Interviewer: The target is a bacterial DNA-binding transcriptional regulator of the PadR family: MENNDAVQSILSELRRGVIVIAVLSQLKEEQYGYSLLKRLADQGFEMDQGTLYPLLRRLESQGLLQSIWRIEDDAHPRRYYVISSAGTDALVRLMNEWNQIVGTVQKML

The starting nanobody, numbered sequentially along the chain, is: QVQLVESGGGLVQAGDSLRLSCAASGRTYEIYIMAWFRQAPGKEREFVAAIISIIDVTYYADSVRGRFTISKDNAKNTVNLRMNSLKSEDTAIYYCAADVAGYGDDVDGLEAYDYWGQGTQVTVSS

Predicted complex (target, then binder):
């Protein structure tokens, strides 16, 4: 129904607000993009490649994560991502702010 | 921010050699990888070779391994593709590509590269 489509749009806006927390939290160990997509989906946070990959490159340009090309067992080079020290600091601040927002909104309900 | 220009294409006979060059200009210090792809008429663009400067590694598609050699001239910001023992199956437009801020996991995937040249034609007659 038309109301269901509007609600889905609003839900997307909500997810956009926390996507950086979700992604950085999963990069404490090196992950390539497909493994990161799977880890997020397995925890209930689905997104497509068109959302995840541009975000990874933007976070890298901001210094919050790094990408590294590594050689796999079959000599196939693959790009891995991992959180940087600045990213770790940012994640702590983001989690604190998120917790405050959740607490505030729940009191308003 | 990065421009790529290919050169060196042409018409050759099967068994011949040919050297392609790709000149990079602009913010070339940001380039992680340079690669060659090719596209034959009616087919998808396919990976040929890449050079990953930061780890000093080259990687080749199976169809060209042993015949083609990719190399980089850091002083000129140029990547070369020496193509030996050319076959009619090598006929294609050859594209230079660069990874500055591309995405995708695999060095042989199109998504790894965010800058592309216009291409240079290689035609191998039998």
């Amino acid at each position: 129904m038309e109301n269901n489509d509007a609600v889905q749009s609003i839900l997307s806006e909500l997810r956009r607000g926390v996507i950086v927390i979700a992604v950085l939290s999963q990069l404490k160990e090196e992950q390539y993009g497909y493994s990161l997509l799977k880890r997020l989906a397995d925890q209930g946070f689905e997104m497509d490649q068109g959302t995840l990959y541009p975000l990874l490159r933007r976070l890298e340009s901001q210094g919050l994560l790094q990408s590294i090309w590594r050689i796999e067992d079959d000599a196939h080079p693959r790009r891995y991502y991992v959180i940087s020290s600045a990213g770790t600091d940012a994640l702590v601040r983001l989690m604190n702010e998120w917790n405050q927002i959740v607490g505030t909104v729940q009191k308003m309900l | 921010q990065v421009q790529l220009v290919e050169s060196g294409g042409g018409l050759v006979q099967a068994g011949d050699s040919l050297r392609l060059s790709c000149a990079a200009s602009g913010r070339t210090y940001e380039i992680y990888i340079m690669a060659w792809f090719r596209q034959a008429p009616g087919k998808e663009r396919e990976f040929v070779a890449a050079i990953i400067s930061i780890i000093d590694v080259t990687y080749y598609a199976d169809s060209v391994r042993g015949r083609f050699t990719i190399s980089k001239d850091n002083a000129k910001n140029t990547v070369n593709l020496r193509m030996n023992s050319l076959k009619s199956e090598d006929t294609a437009i050859y594209y230079c590509a660069a990874d500055v801020a591309g995405y995708g996991d695999d060095v042989d995937g199109l998504e790894a590269y965010d800058y592309w040249g216009q291409g240079t034609q290689v035609t191998v007659s039998s």

Designer: Every structure here is predicted, and every effect is computed from the modelled interface rather than measured.

Interviewer: What do D105M and V107I do in the binder's CDR3?

Designer: They are predicted to weaken binding. Binder Asp105 hydrogen-bonds to target Tyr53 and the backbone of Gly33 and Tyr34, while Val107 rests against target Trp69 and Pro77. Methionine cannot replace that carboxylate, which may be why the variant finds no reliable placement.

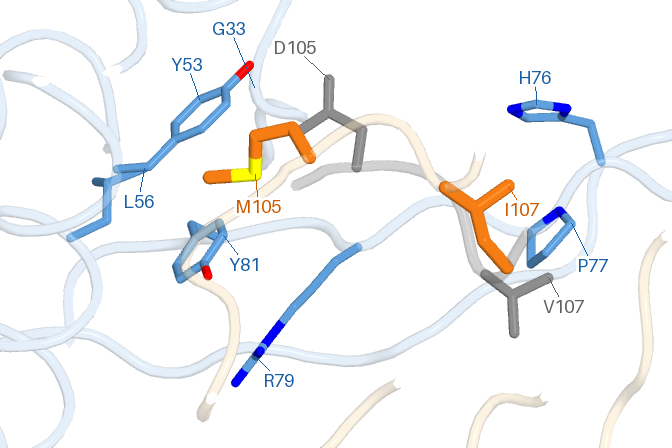
D105M and V107I near target Gly33, Tyr53 and Pro77, with old side chains gray, new ones orange and target residues blue. In every panel, a dashed line is a polar contact in that particular model; only those that persist from model to model count as bonds in the text.

Interviewer: How about Y59K, V107Y and D108Y?

Designer: That trial scores below the starting design, still our template, and its pose is uncertain. Lysine removes the CDR2 ring lying against target Ala75, His76 and Pro77, and tyrosine may crowd Val107's spot. Binder Asp108 only grazes the target beforehand.

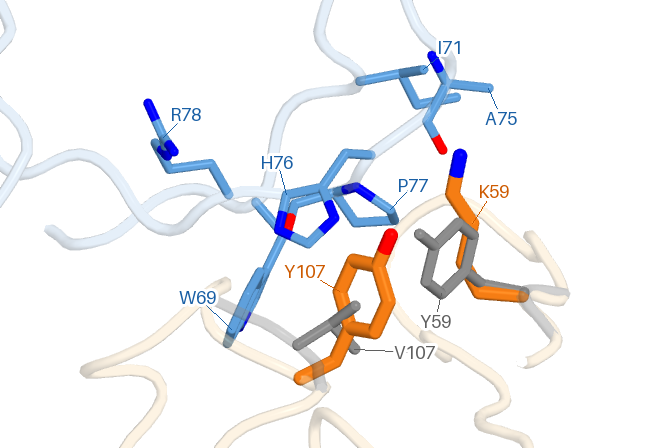
Y59K and V107Y laid onto the earlier pose, near target Trp69, His76 and Pro77.

Interviewer: And I33V in CDR1, with Y103F and D105Y?

Designer: The modelled interface deteriorates, leaving no dependable pose. Two swaps merely trim side chains touching target Trp69, Tyr53 and Arg57. I suspect the third, which puts a large ring into Asp105's polar site.

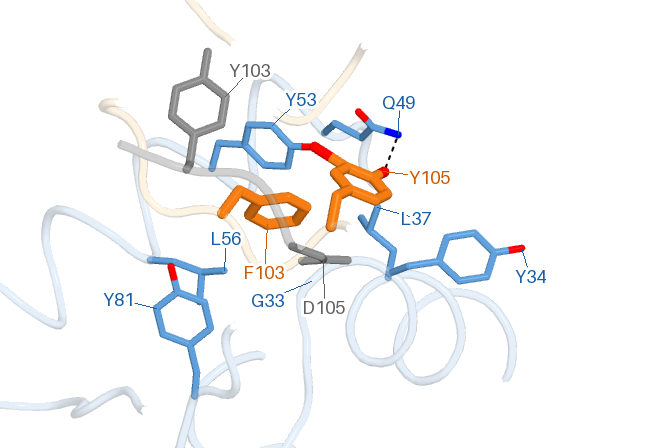
D105Y and Y103F near target Gly33, Tyr34 and Tyr53.

Interviewer: Suppose Y103F is paired with V107W?

Designer: Predicted binding weakens, and the docking is unresolved. Phenylalanine retains the ring that meets target Tyr53 and Arg57, so tryptophan's bulk beside target Trp69 and Pro77 is the likelier problem.

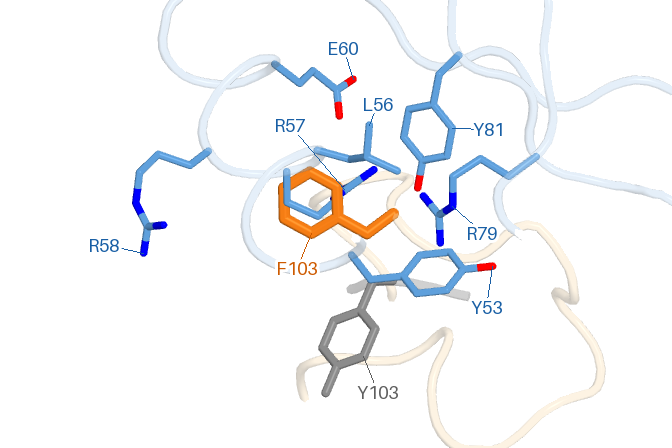
Y103F laid onto the earlier pose, near target Tyr53 and Arg57.

Interviewer: What about A101V, Y103N and D105E?

Designer: They score below the template, without a trustworthy pose. Binder Ala101 bonds to target Arg57 through its backbone, which valine keeps, but Tyr103's ring is gone. Glutamate preserves Asp105's charge yet may overreach its partners.

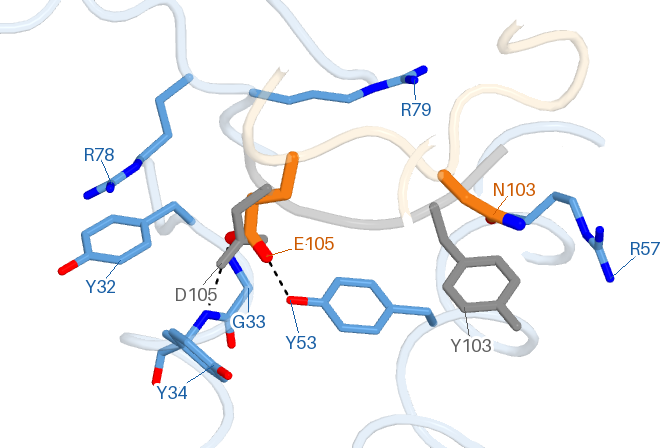
D105E and Y103N near target Gly33, Tyr34 and Tyr53.

Interviewer: What follows from D99N, V100E and Y103E?

Designer: Binding is predicted to weaken. In the template's CDR3, Asp99 forms salt bridges with target Arg57 and Arg79, and Val100's backbone bonds to Arg57. Asparagine removes that charge. The added glutamates apparently don't compensate, though the pose is too uncertain to say why.

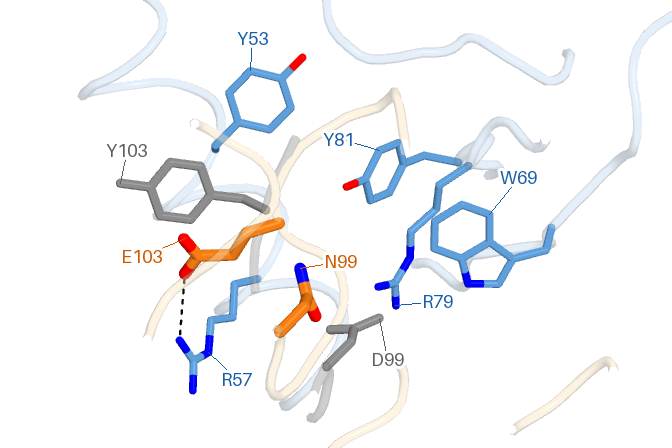
Y103E and D99N near target Tyr53, Arg57 and Arg79.

Interviewer: How do D106Y and V107P fare?

Designer: The modelled interface improves, and this becomes the template. Binder Asp106 had a hydrogen bond to target His76 and a salt bridge to Arg78; tyrosine lies against both and hydrogen-bonds to Arg78. Pro107 stays against target Trp69 and Pro77, giving up the backbone bond to Pro77 but perhaps stiffening the loop. Binder Asp108 now bonds to His76, and Tyr103 reaches target Pro54. Neither swap can take sole credit.

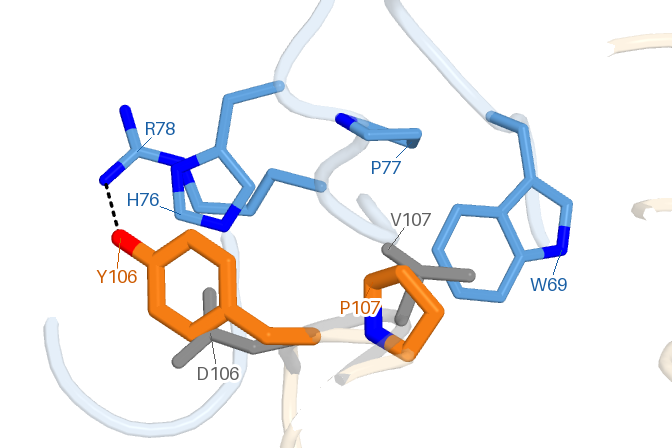
D106Y and V107P near target Trp69, His76, Pro77 and Arg78.

Interviewer: What happens with I52L, Y59L and D99S?

Designer: They score far below the new template, with no settled pose. The leucines reshape CDR2's contacts with target Trp69, His76 and Pro77, while serine cannot make Asp99's salt bridges. Disturbing both patches may be too much.

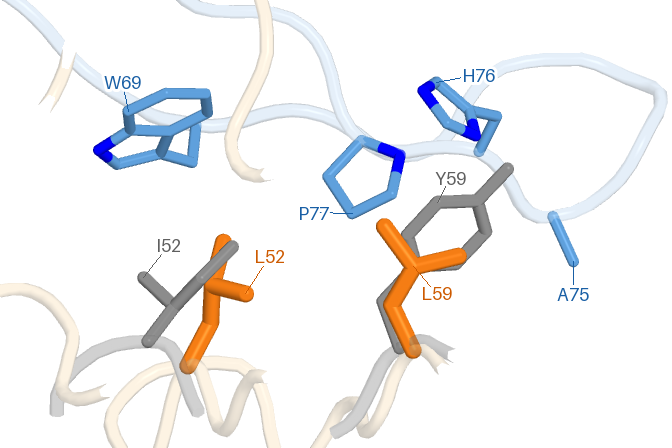
Y59L and I52L near target Trp69, His76 and Pro77.

Interviewer: And Y32L, D105E and Y106F?

Designer: Predicted binding weakens, and placement is unreliable. The binder's Tyr32, in CDR1, has little contact to lose. More plausibly, the cost lies in lengthening Asp105 or removing Tyr106's hydroxyl, a likely partner for target Arg78.

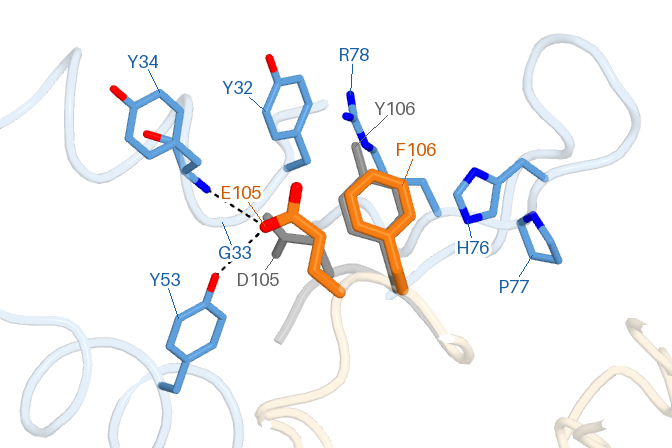
D105E and Y106F near target Gly33, Tyr53 and Arg78.

Interviewer: What do M34T, D99W and A101G give?

Designer: The modelled interface holds about level, so the template stays. Binder Trp99 trades both salt bridges for contact with target Trp69. Gly101 gains a backbone bond to target Arg57 as Val100 and Gly102 lose theirs, and Pro107 leaves Trp69. Position 34 has no lasting contact either way. Gains and losses seem to cancel.

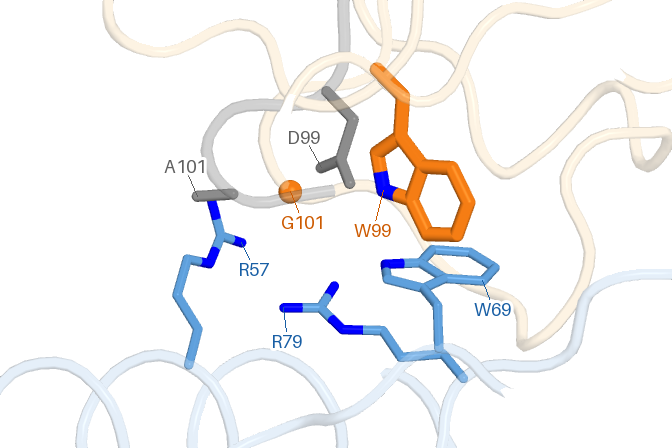
D99W and A101G near target Arg57, Trp69 and Arg79.

Interviewer: How about Y103F, G104S and Y106F?

Designer: This trial scores below the template, and the pose is doubtful. Both binder rings survive, but Tyr106's hydrogen bond to target Arg78 probably needs its hydroxyl. Gly104 only skims target Tyr53 and Arg79, though serine could restrict the loop's turn.

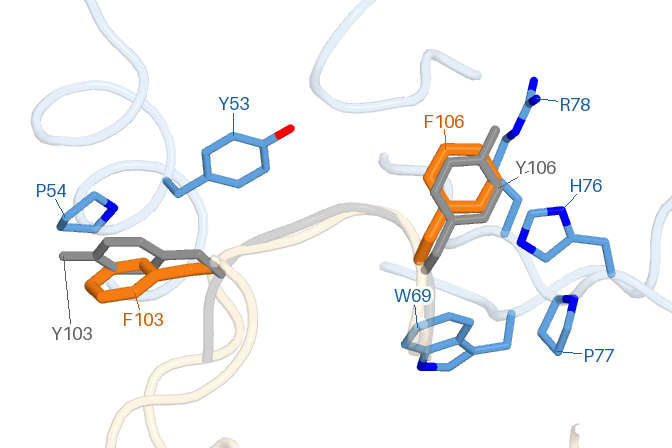
Y106F and Y103F near target Tyr53, Pro54, His76 and Arg78.

Interviewer: What comes of Y32N, D105F and D108H?

Designer: The modelled interface deteriorates sharply, with no credible docking. Phenylalanine cannot accept Asp105's hydrogen bonds from the target's Gly33–Tyr34 backbone, and histidine replaces the aspartate bonded to target His76. Either could contribute.

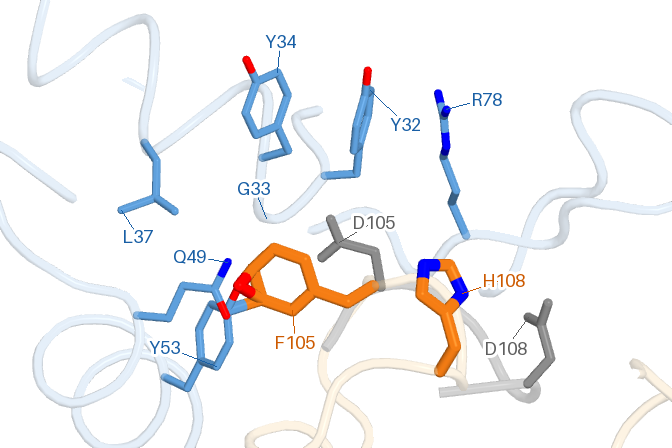
D105F and D108H near target Gly33, Tyr34 and Tyr53.

Interviewer: And Y32Q, I54S and A101N?

Designer: They are predicted to strengthen binding greatly, and all three enter the template. Binder Gln32 brushes target Arg57, Glu60 and Arg79 as tyrosine did, plus Ser67. Ser54 in CDR2 comes just within reach of target Trp69, and Asn101, like alanine, only grazes Arg57. Polar groups may suit this charged edge, but such faint contacts don't explain so large a gain.

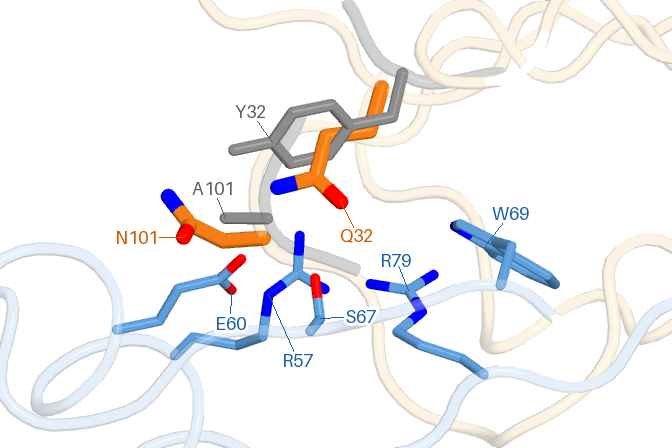
Y32Q and A101N near target Arg57, Glu60, Ser67 and Arg79.

Interviewer: What about Y59K, D99G and D108N?

Designer: They score far below that template. Binder Lys59 hardly reaches target His76 and Pro77, where tyrosine sat snugly. Gly99 loses the salt bridges, and Asn108 the bond to His76. Backbone bonds in CDR3 shift from target Arg57 to Arg79, apparently without making up the loss.

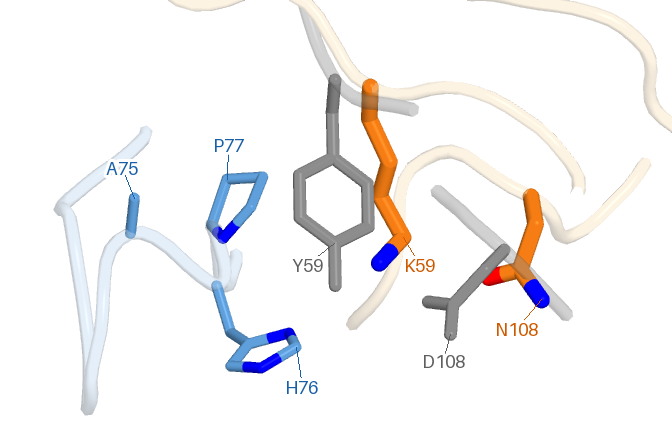
Y59K and D108N near target Ala75, His76 and Pro77.

Interviewer: How do Y59G, P107R and D108N turn out?

Designer: Predicted binding weakens greatly, and no clear pose emerges. All three alter contacts with the target's Trp69–Pro77 stretch: glycine removes a ring, arginine puts a long charged chain in a compact nonpolar spot, and asparagine neutralizes His76's partner.

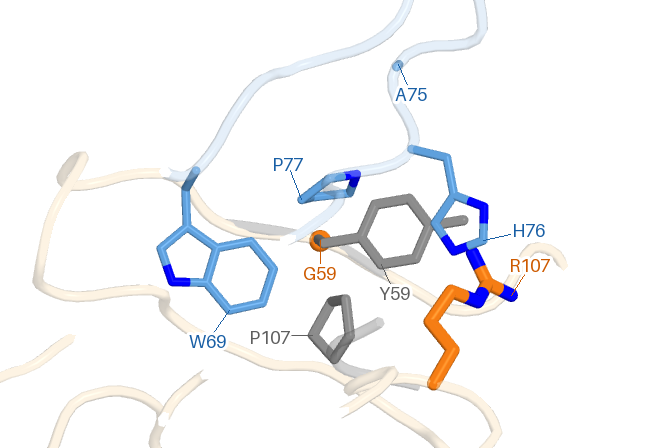
P107R and Y59G laid onto the earlier pose, near target Trp69, His76 and Pro77.

Interviewer: And G104D, D105S and P107I?

Designer: The modelled interface deteriorates badly, leaving the pose undetermined. Serine probably cannot sustain Asp105's network around target Gly33, Tyr34 and Tyr53. Replacing the binder's glycine and proline may also reshape the loop.

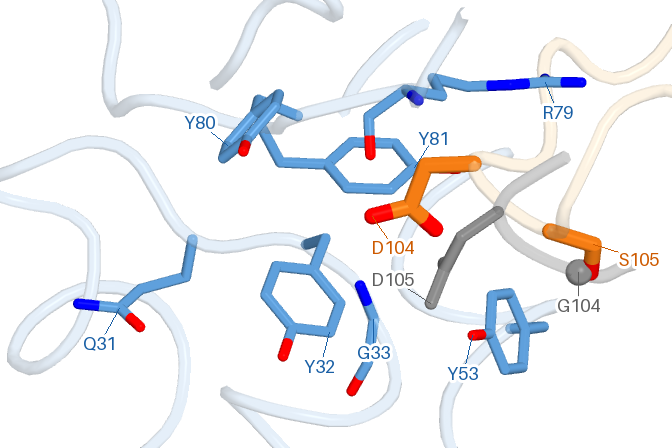
D105S and G104D laid onto the earlier pose, near target Gly33, Tyr53 and Arg79.

Interviewer: What do Q32E, N101S and Y106D do?

Designer: They score below the template. Binder Asp106 recovers its bonds to target His76 and Arg78, while Glu32, Ser101 and Tyr59 gain hydrogen bonds to target Trp69, Arg57 and His76, respectively. However, binder Pro107 leaves Trp69, Asp108 releases His76, and Val100 releases Arg57. New polar contacts need not add up to a gain.

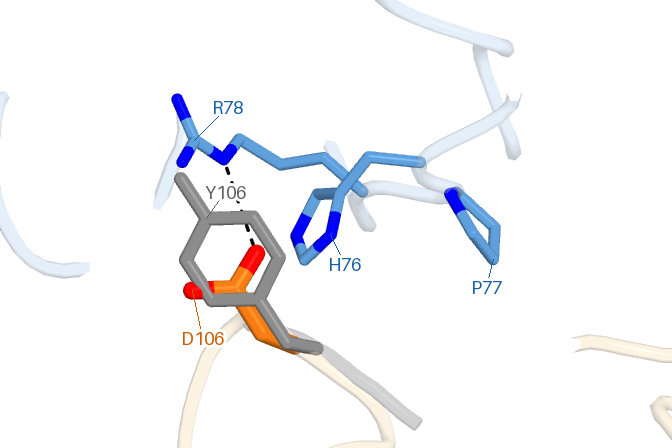
Y106D near target His76, Pro77 and Arg78.

Interviewer: How about D99W with Y103I?

Designer: The pair is predicted to weaken binding. Binder Trp99 again exchanges salt bridges for target Trp69. Ile103 keeps target Tyr53 and Pro54, trading Gly50 for Arg57. Binder Asn101 gains a backbone bond to Arg57, but Val100 and Gly102 lose theirs, and Asp105 loosens against target Gly33. That rearrangement may be the cost.

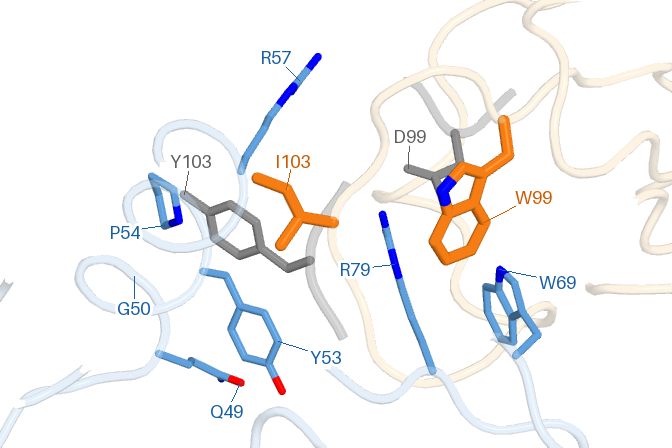
Y103I and D99W near target Tyr53, Pro54, Arg57 and Trp69.

Interviewer: And I33V, Y103S and G109E?

Designer: The modelled interface improves, so these swaps are kept. Binder Val33 meets target Trp69 as isoleucine did. Ser103 retains target Tyr53 but drops Gly50 and Pro54, and position 109 still has no stable contact. Binder Asn101 settles against target Arg57, while Asp105 eases off Arg78. The contacts don't clearly explain the gain, but position 103 evidently needs no ring here.

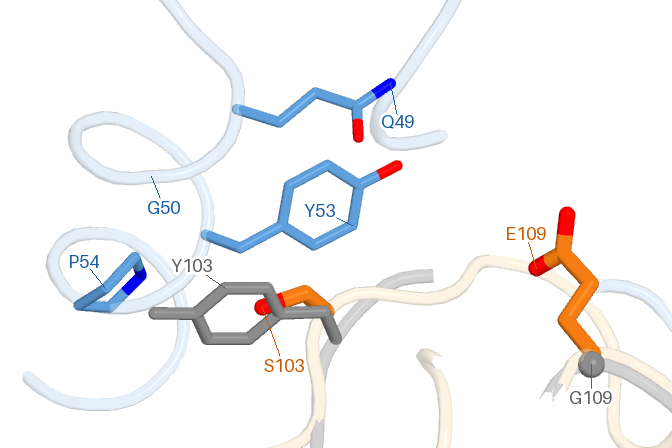
Y103S and G109E near target Gly50, Tyr53 and Pro54.

Interviewer: Which design is best overall?

Designer: That one, which scores far above the start with a confidently predicted interface. It carries Y32Q, I33V, I54S, A101N, Y103S, D106Y, V107P and G109E: QVQLVESGGGLVQAGDSLRLSCAASGRTYEIQVMAWFRQAPGKEREFVAAIISSIDVTYYADSVRGRFTISKDNAKNTVNLRMNSLKSEDTAIYYCAADVNGSGDYPDELEAYDYWGQGTQVTVSS

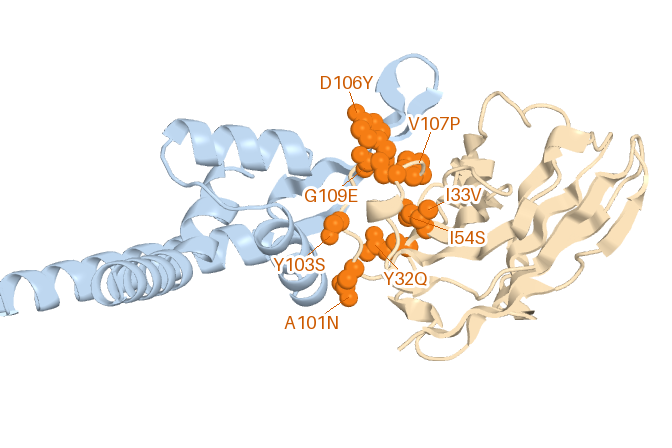
The final complex, with the target pale blue, the binder pale orange and side chains that differ from the start as orange spheres.

Interviewer: What does this target want from a binder?

Designer: The predictions favor a short carboxylate at binder position 105, bonding to target Tyr53 and the Gly33–Tyr34 backbone. Every variant replacing it loses its pose, even with glutamate, although each carries other swaps.

Along the target's strands, they favor nonpolar contact: binder Val33, Ile52, Ile55 and Pro107 on Trp69, Val57 on Ile71, and Tyr59 across Ala75, His76 and Pro77. Binder Tyr106 and Asp108 add hydrogen bonds to Arg78 and His76.

Target Arg57 and Arg79 suit binder Asp99 and CDR3's backbone, though one tryptophan variant at 99 breaks even. Binder Gln32 ends up bonding to target Glu60 and Arg79, and small polar residues fit at 54, 101 and 103.

The predictions argue against replacing Asp105, removing Tyr59's ring or Tyr106's hydroxyl, and putting bulky or charged side chains at 107, with the caution that no swap is tested alone.